Student: The target is a DUF190 domain-containing protein from Cyanophyceae: MKVWKQLSIYTSEGSRLGTRALHTAMIATALEQGLYSAIAVKSMEGFGPQMAIPTANHMALDSDLPIEVRIIDEPERINEFLASQRDTLGTCVVVLRDIEIFWAPQS

The starting minibinder is: SVDLSKGEEAIDFLIDLIEEMIENGDEEYPYSDDDIEIYAYLDEDKDDPEGNEYHALVRDKKTGVTLSVTYSVRDDEFLPSFIRNRKDDDN

Tutor: All structures and binding outcomes here come from computational prediction, not measurement.

Student: The first round makes the substitution S5R in a binder loop, where Ser5 only grazes target Glu32. What happens?

Tutor: It is predicted to be neutral, so the starting design remains the running best. Arginine also just brushes Glu32.

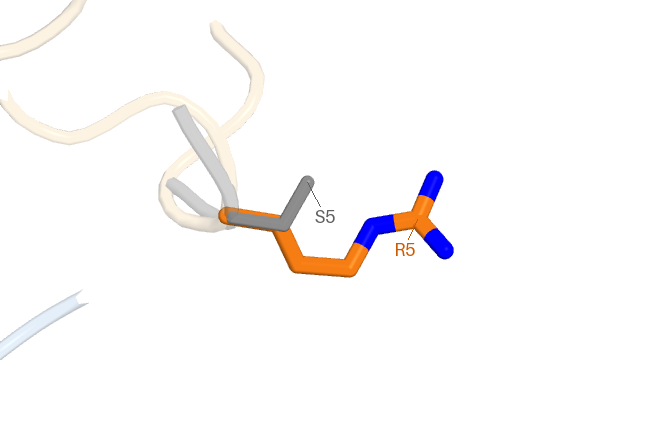
S5R has no target residue close enough to draw; close-ups show old side chains gray, new ones orange and target residues blue. Only one of the repeated predictions is pictured each time, with dashes for its possible hydrogen bonds; a bond that most other predictions lack is treated as absent in the text.

Student: What about E8G with L67I? In the binder's first helix, Glu8 lies against target Ala28 and forms a salt bridge with Arg20. Leu67, in a strand, touches target Leu31.

Tutor: The pair ranks far worse. Ile67 still reaches Leu31, but Gly8 makes only backbone hydrogen bonds to Arg20 and Glu32, and binder Ile11 loses target Thr24. The missing salt bridge is a plausible cause, though neither substitution is isolated.

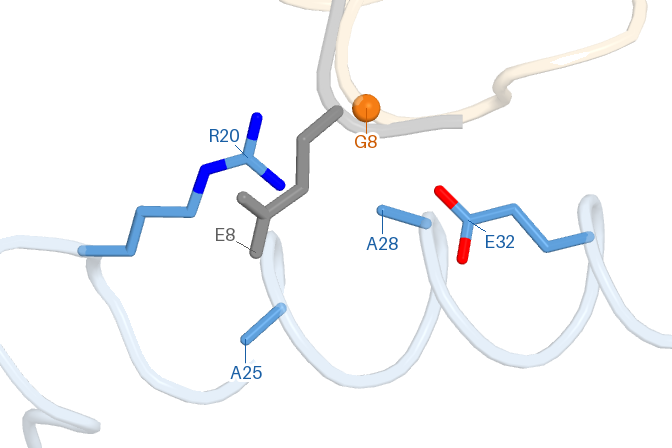
E8G with target Arg20, Ala25, Ala28 and Glu32.

Student: And F82V? Phe82, in the binder's fifth strand, contacts target Ile27, Ala30, Leu31 and Leu35 through Ala38, with backbone hydrogen bonds to Ser37 and Ala38.

Tutor: It is far inferior by the score, and no reliable pose emerges. Valine is probably too small to fill this largely nonpolar site between the target's helix and strand.

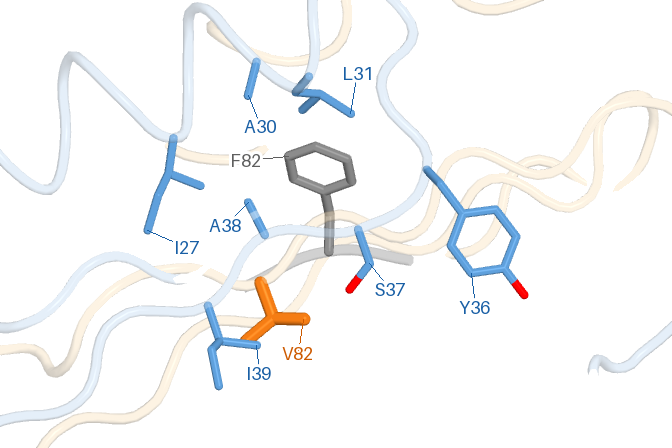
F82V laid onto the earlier pose, with target residues including Ile27, Leu31 and Ala38.

Student: How does E8R fare, replacing the glutamate that pairs with target Arg20?

Tutor: It is predicted to be strongly deleterious, and the binder's placement becomes uncertain. Two positive charges would face each other, presumably turning attraction into repulsion.

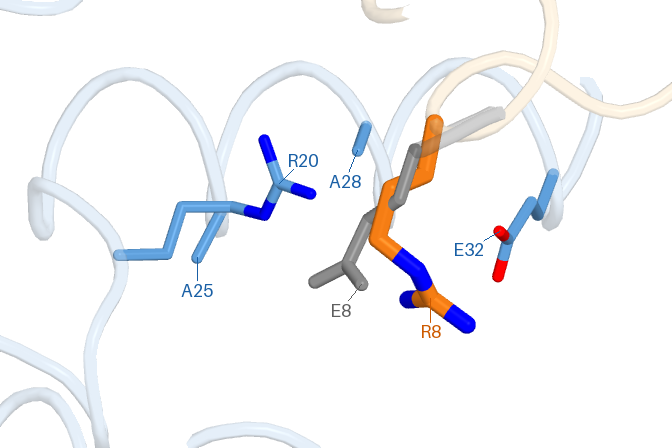
E8R laid onto the earlier pose, with target Arg20, Ala25, Ala28 and Glu32.

Student: Next is E77I, in the fifth strand. Glu77 hydrogen-bonds to target His23 and sits near target Glu13.

Tutor: This ranks better and becomes the running best. Ile77 packs against Glu13, His23 and Lys42. Removing a repulsion between acids and adding nonpolar contact probably outweighs the lost hydrogen bond.

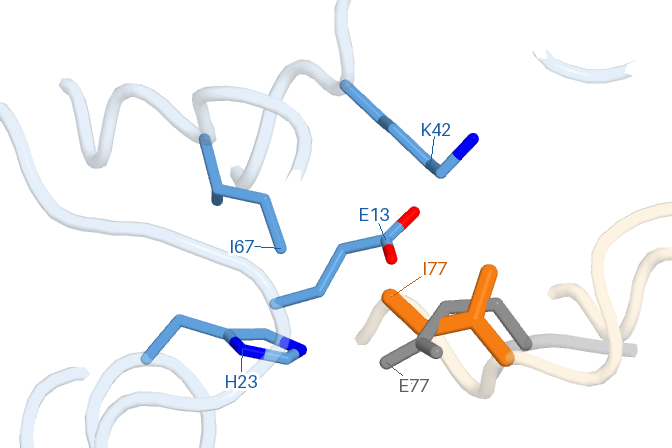
E77I with target Glu13, His23, Lys42 and Ile67.

Student: With Ile77 carried forward, what about I11F? In the first helix, Ile11 rests on target Thr24 and Ala28.

Tutor: The variant is inferior by the score. Phe11 touches Ile27, Ala28 and Leu31 instead. Binder Pro80 gains target His23, but binder Glu8 loses Ala28, so the ring may disturb how the two helices fit.

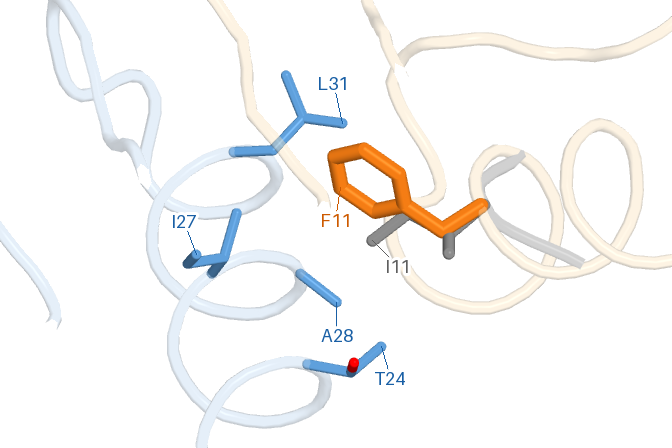
I11F with target Thr24, Ile27, Ala28 and Leu31.

Student: Suppose S5D comes with F82Y. Ser5 skims target Glu32, while Phe82 nestles between the target's helix and strand.

Tutor: Together they rank worse. Asp5 scarcely meets Glu32. Tyr82 adds hydrogen bonds to the backbone of target Ala30, Leu31 and Leu35, but loses packing against Tyr36. Burying a hydroxyl may be costly, or the added acid may be unwelcome; the pair cannot tell us which.

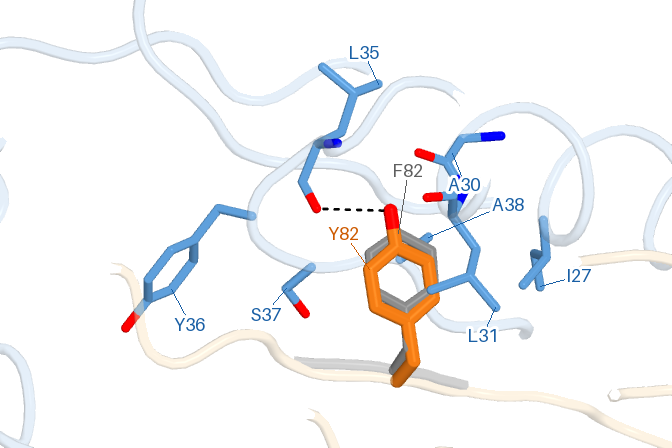
F82Y with target residues including Ala30, Leu31, Leu35 and Tyr36.

Student: And I83F? Ile83, in the fifth strand, lies against target Tyr36 and Ser37.

Tutor: The ranking is about the same. Phe83 keeps Tyr36 and trades Ser37 for Pro105, while binder Ile11 gains target Ile27. The exchange seems roughly even.

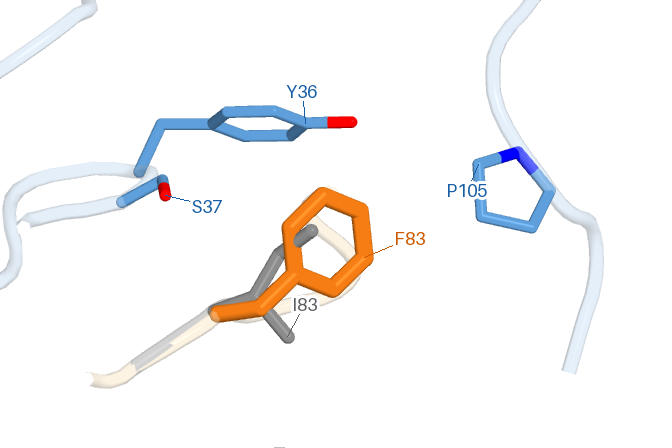
I83F with target Tyr36, Ser37 and Pro105.

Student: What if S5R accompanies I83H? Ser5 is at the fringe of target Glu32, and Ile83 touches target Tyr36 and Ser37.

Tutor: The combination is superior by the score, and both join Ile77 in the running best. Arg5 and His83 only graze those same residues, so the contacts don't explain the gain. S5R was neutral earlier, but I83H is not tested alone, so credit stays with the pair.

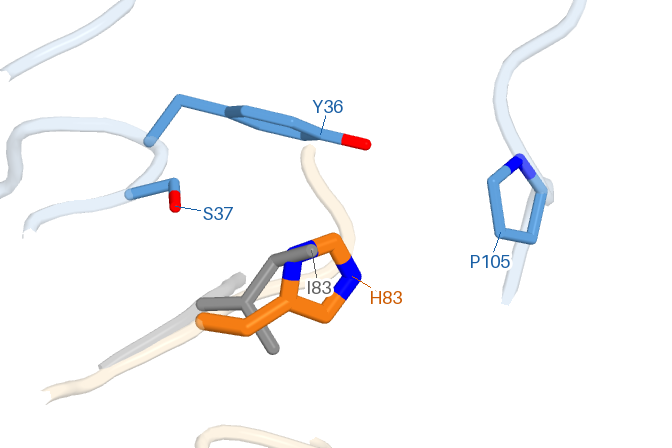
I83H with target Tyr36, Ser37 and Pro105.

Student: How about E37D, in the binder's second strand, where Glu37 has no lasting target contact?

Tutor: It is predicted to be neutral. Asp37 keeps the charge and also stays clear of the target, though binder Arg84 loses its packing against target Leu35.

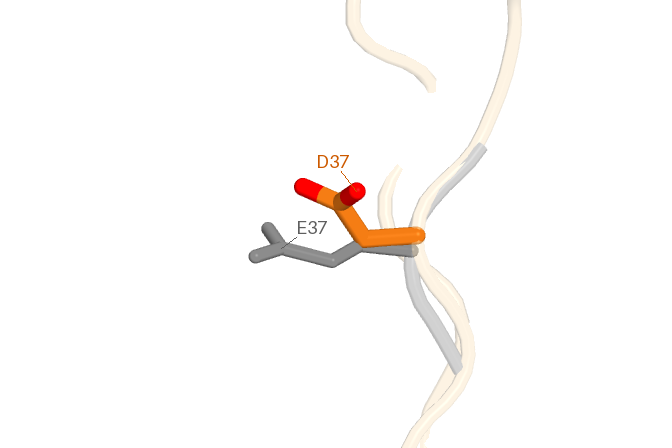
E37D, with no target residue close enough to draw.

Student: Now D88G and D90N, in the binder's tail. Asp88 brushes target Gln106, and Asp90 holds no steady contact.

Tutor: They rank about level with the running best. Gly88 loses touch, Asn90 meets Gln106, and binder Leu79 gains target Lys42. These tail contacts seem to matter little.

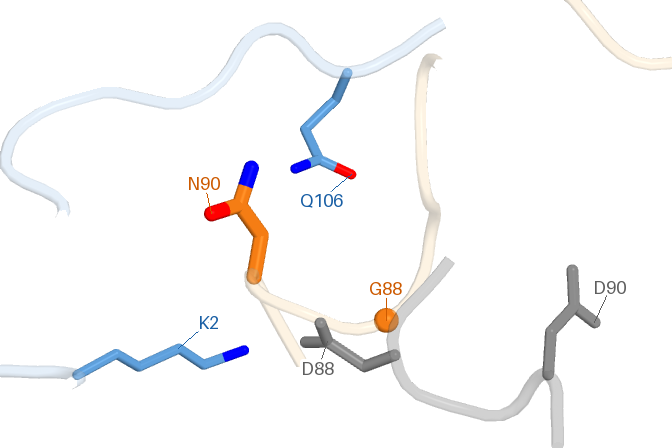
D88G and D90N with target Lys2 and Gln106.

Student: And D90N alone, replacing that unengaged aspartate?

Tutor: The ranking hardly moves. Asn90 finds no stable partner this time. Binder Arg86 gains target Trp4 and binder Pro80 loses target Thr24, with no evident net effect.

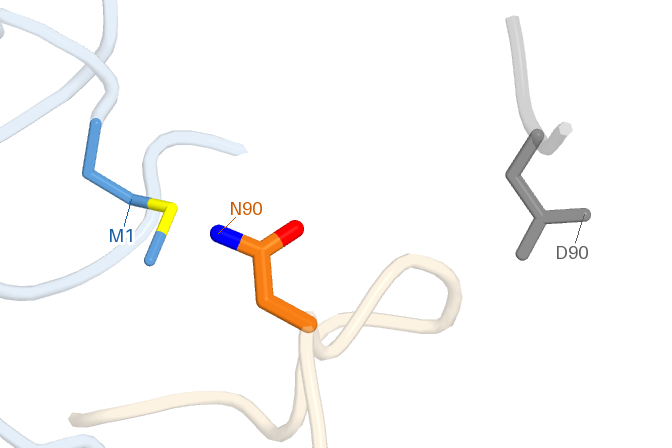
D90N with target Met1, the old binder laid onto the new pose.

Student: What does D43E do? Asp43, in the second strand, has no persistent target contact.

Tutor: It too is neutral in the prediction, and Glu43 stays out of contact. Binder Leu79 picks up target Lys42, while binder Arg86 loses its hydrogen bond to the backbone of target Gly34.

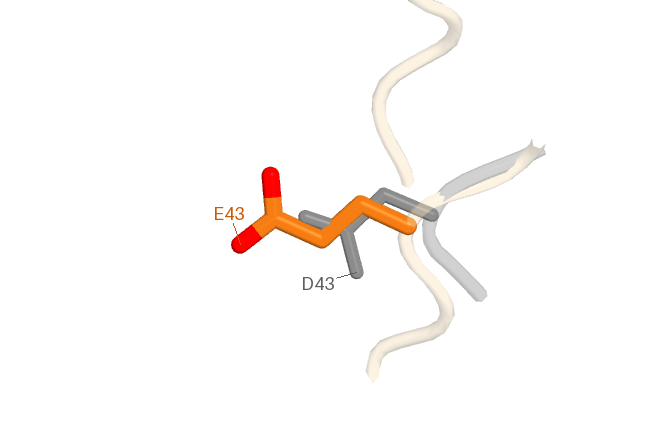
D43E, with no target residue near enough to show.

Student: What about D88G by itself, removing the side chain that grazes target Gln106?

Tutor: It is comparable by the score, so the running best stands. Gly88 has no steady contact, and binder Leu79 again reaches target Lys42. The aspartate appears dispensable.

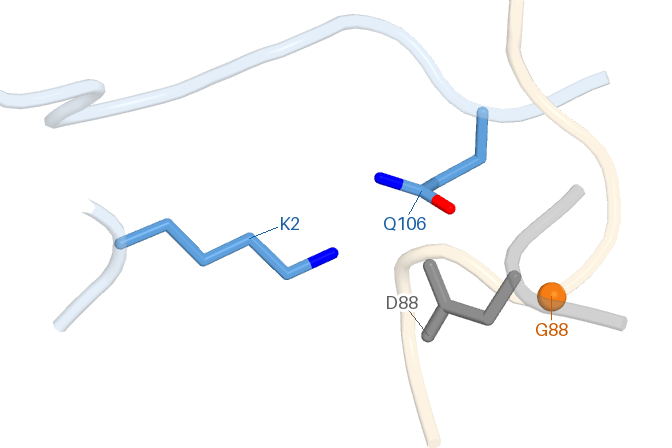
D88G with target Lys2 and Gln106.

Student: Consider E8N with I11D. Glu8 contacts target Arg20, Ala28 and Glu32, and Ile11 now covers target Thr24, Ile27 and Ala28.

Tutor: The pair is predicted to be strongly deleterious, with no dependable pose. Asparagine cannot form the salt bridge, and aspartate would put a charge against a mostly nonpolar patch. Either or both could be responsible.

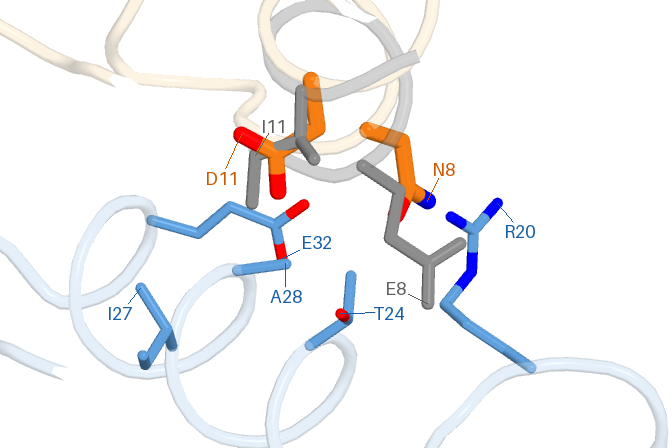
E8N and I11D laid onto the earlier pose, with target Arg20, Thr24, Ile27, Ala28 and Glu32.

Student: And S81I? Ser81, in the fifth strand, sits against target Ile39.

Tutor: It ranks worse. Ile81 still touches Ile39, but binder Pro80 loses target Thr24. The extra bulk may nudge the strand, although the contacts offer little explanation.

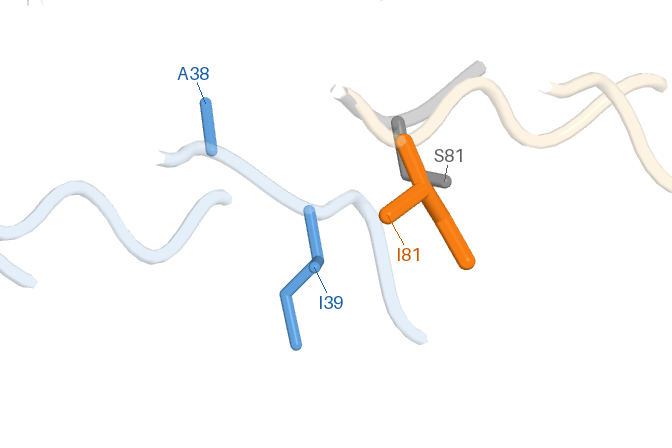
S81I with target Ala38 and Ile39.

Student: How does F82I compare? Phe82 spans target Ile27, Ala30, Leu31 and Leu35 through Ala38.

Tutor: It is far inferior by the score. Ile82 keeps the backbone hydrogen bonds but loses Ile27, Leu35 and Tyr36, and binder Glu8 loses its backbone bond to target Glu32. Like valine, isoleucine seems unable to fill the space the ring occupies.

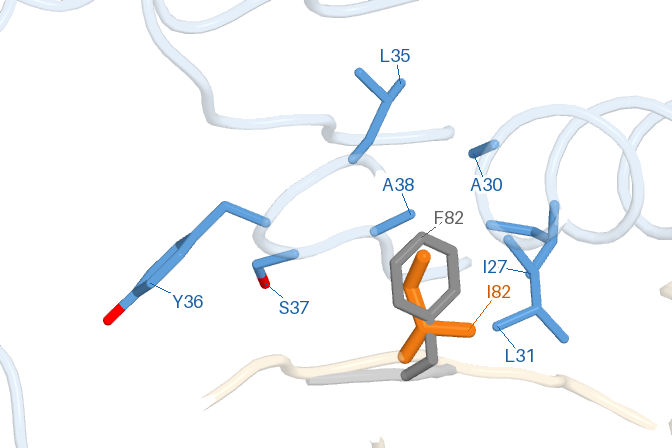
F82I with target residues including Ile27, Leu35 and Tyr36.

Student: What about G7F, in the first helix? Gly7 makes a backbone hydrogen bond to target Glu32.

Tutor: It ranks far worse. Phe7 packs against target Ile27, Ala28 and Leu31, and binder Leu4 and Leu79 gain contacts. However, binder Glu8 loses Ala28 and Glu32, and Ile11 loses Thr24. The ring probably displaces a helix that glycine lets sit close.

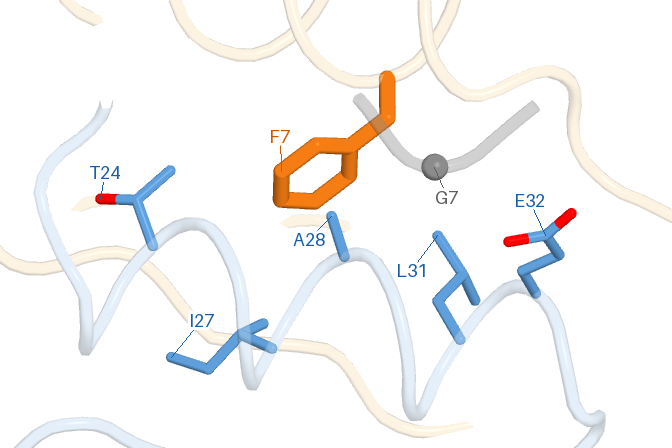
G7F with target Thr24, Ile27, Ala28, Leu31 and Glu32.

Student: Which design is best overall?

Tutor: The one carrying S5R, E77I and I83H, which ranks better than the start and has a confidently predicted interface: SVDLRKGEEAIDFLIDLIEEMIENGDEEYPYSDDDIEIYAYLDEDKDDPEGNEYHALVRDKKTGVTLSVTYSVRDDIFLPSFHRNRKDDDN

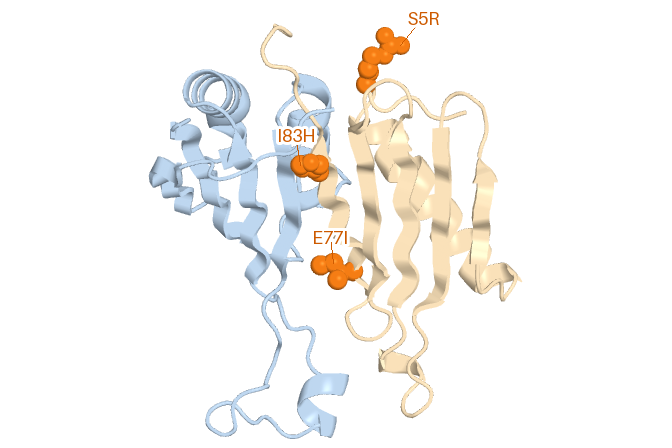
The final complex, with the target pale blue, the binder pale orange and the side chains of S5R, E77I and I83H as orange spheres.

Student: So what does this target want from a binder?

Tutor: The predictions favor a strand that pairs with the target's own, through backbone bonds from binder Pro80, Phe82 and Arg84 to target Ala40, Ala38 and Tyr36. Position 82 prefers phenylalanine to smaller branched side chains, and tyrosine shows no advantage in its one pairing. Position 77 favors nonpolar isoleucine over an acid beside target Glu13, and position 81 favors serine over isoleucine.

On the binder's helix, they favor glycine at 7, glutamate at 8 facing target Arg20, and isoleucine at 11. Binder Asp12, Asp75 and Arg86 form further modelled salt bridges to target Arg20, Lys42 and Asp73, though none is tested. Arg5 and His83 are favored together, while positions 37, 43, 88 and 90 tolerate the changes tried. Avoid aromatic bulk at 7 or 11, a positive charge at 8, and shrinking Phe82.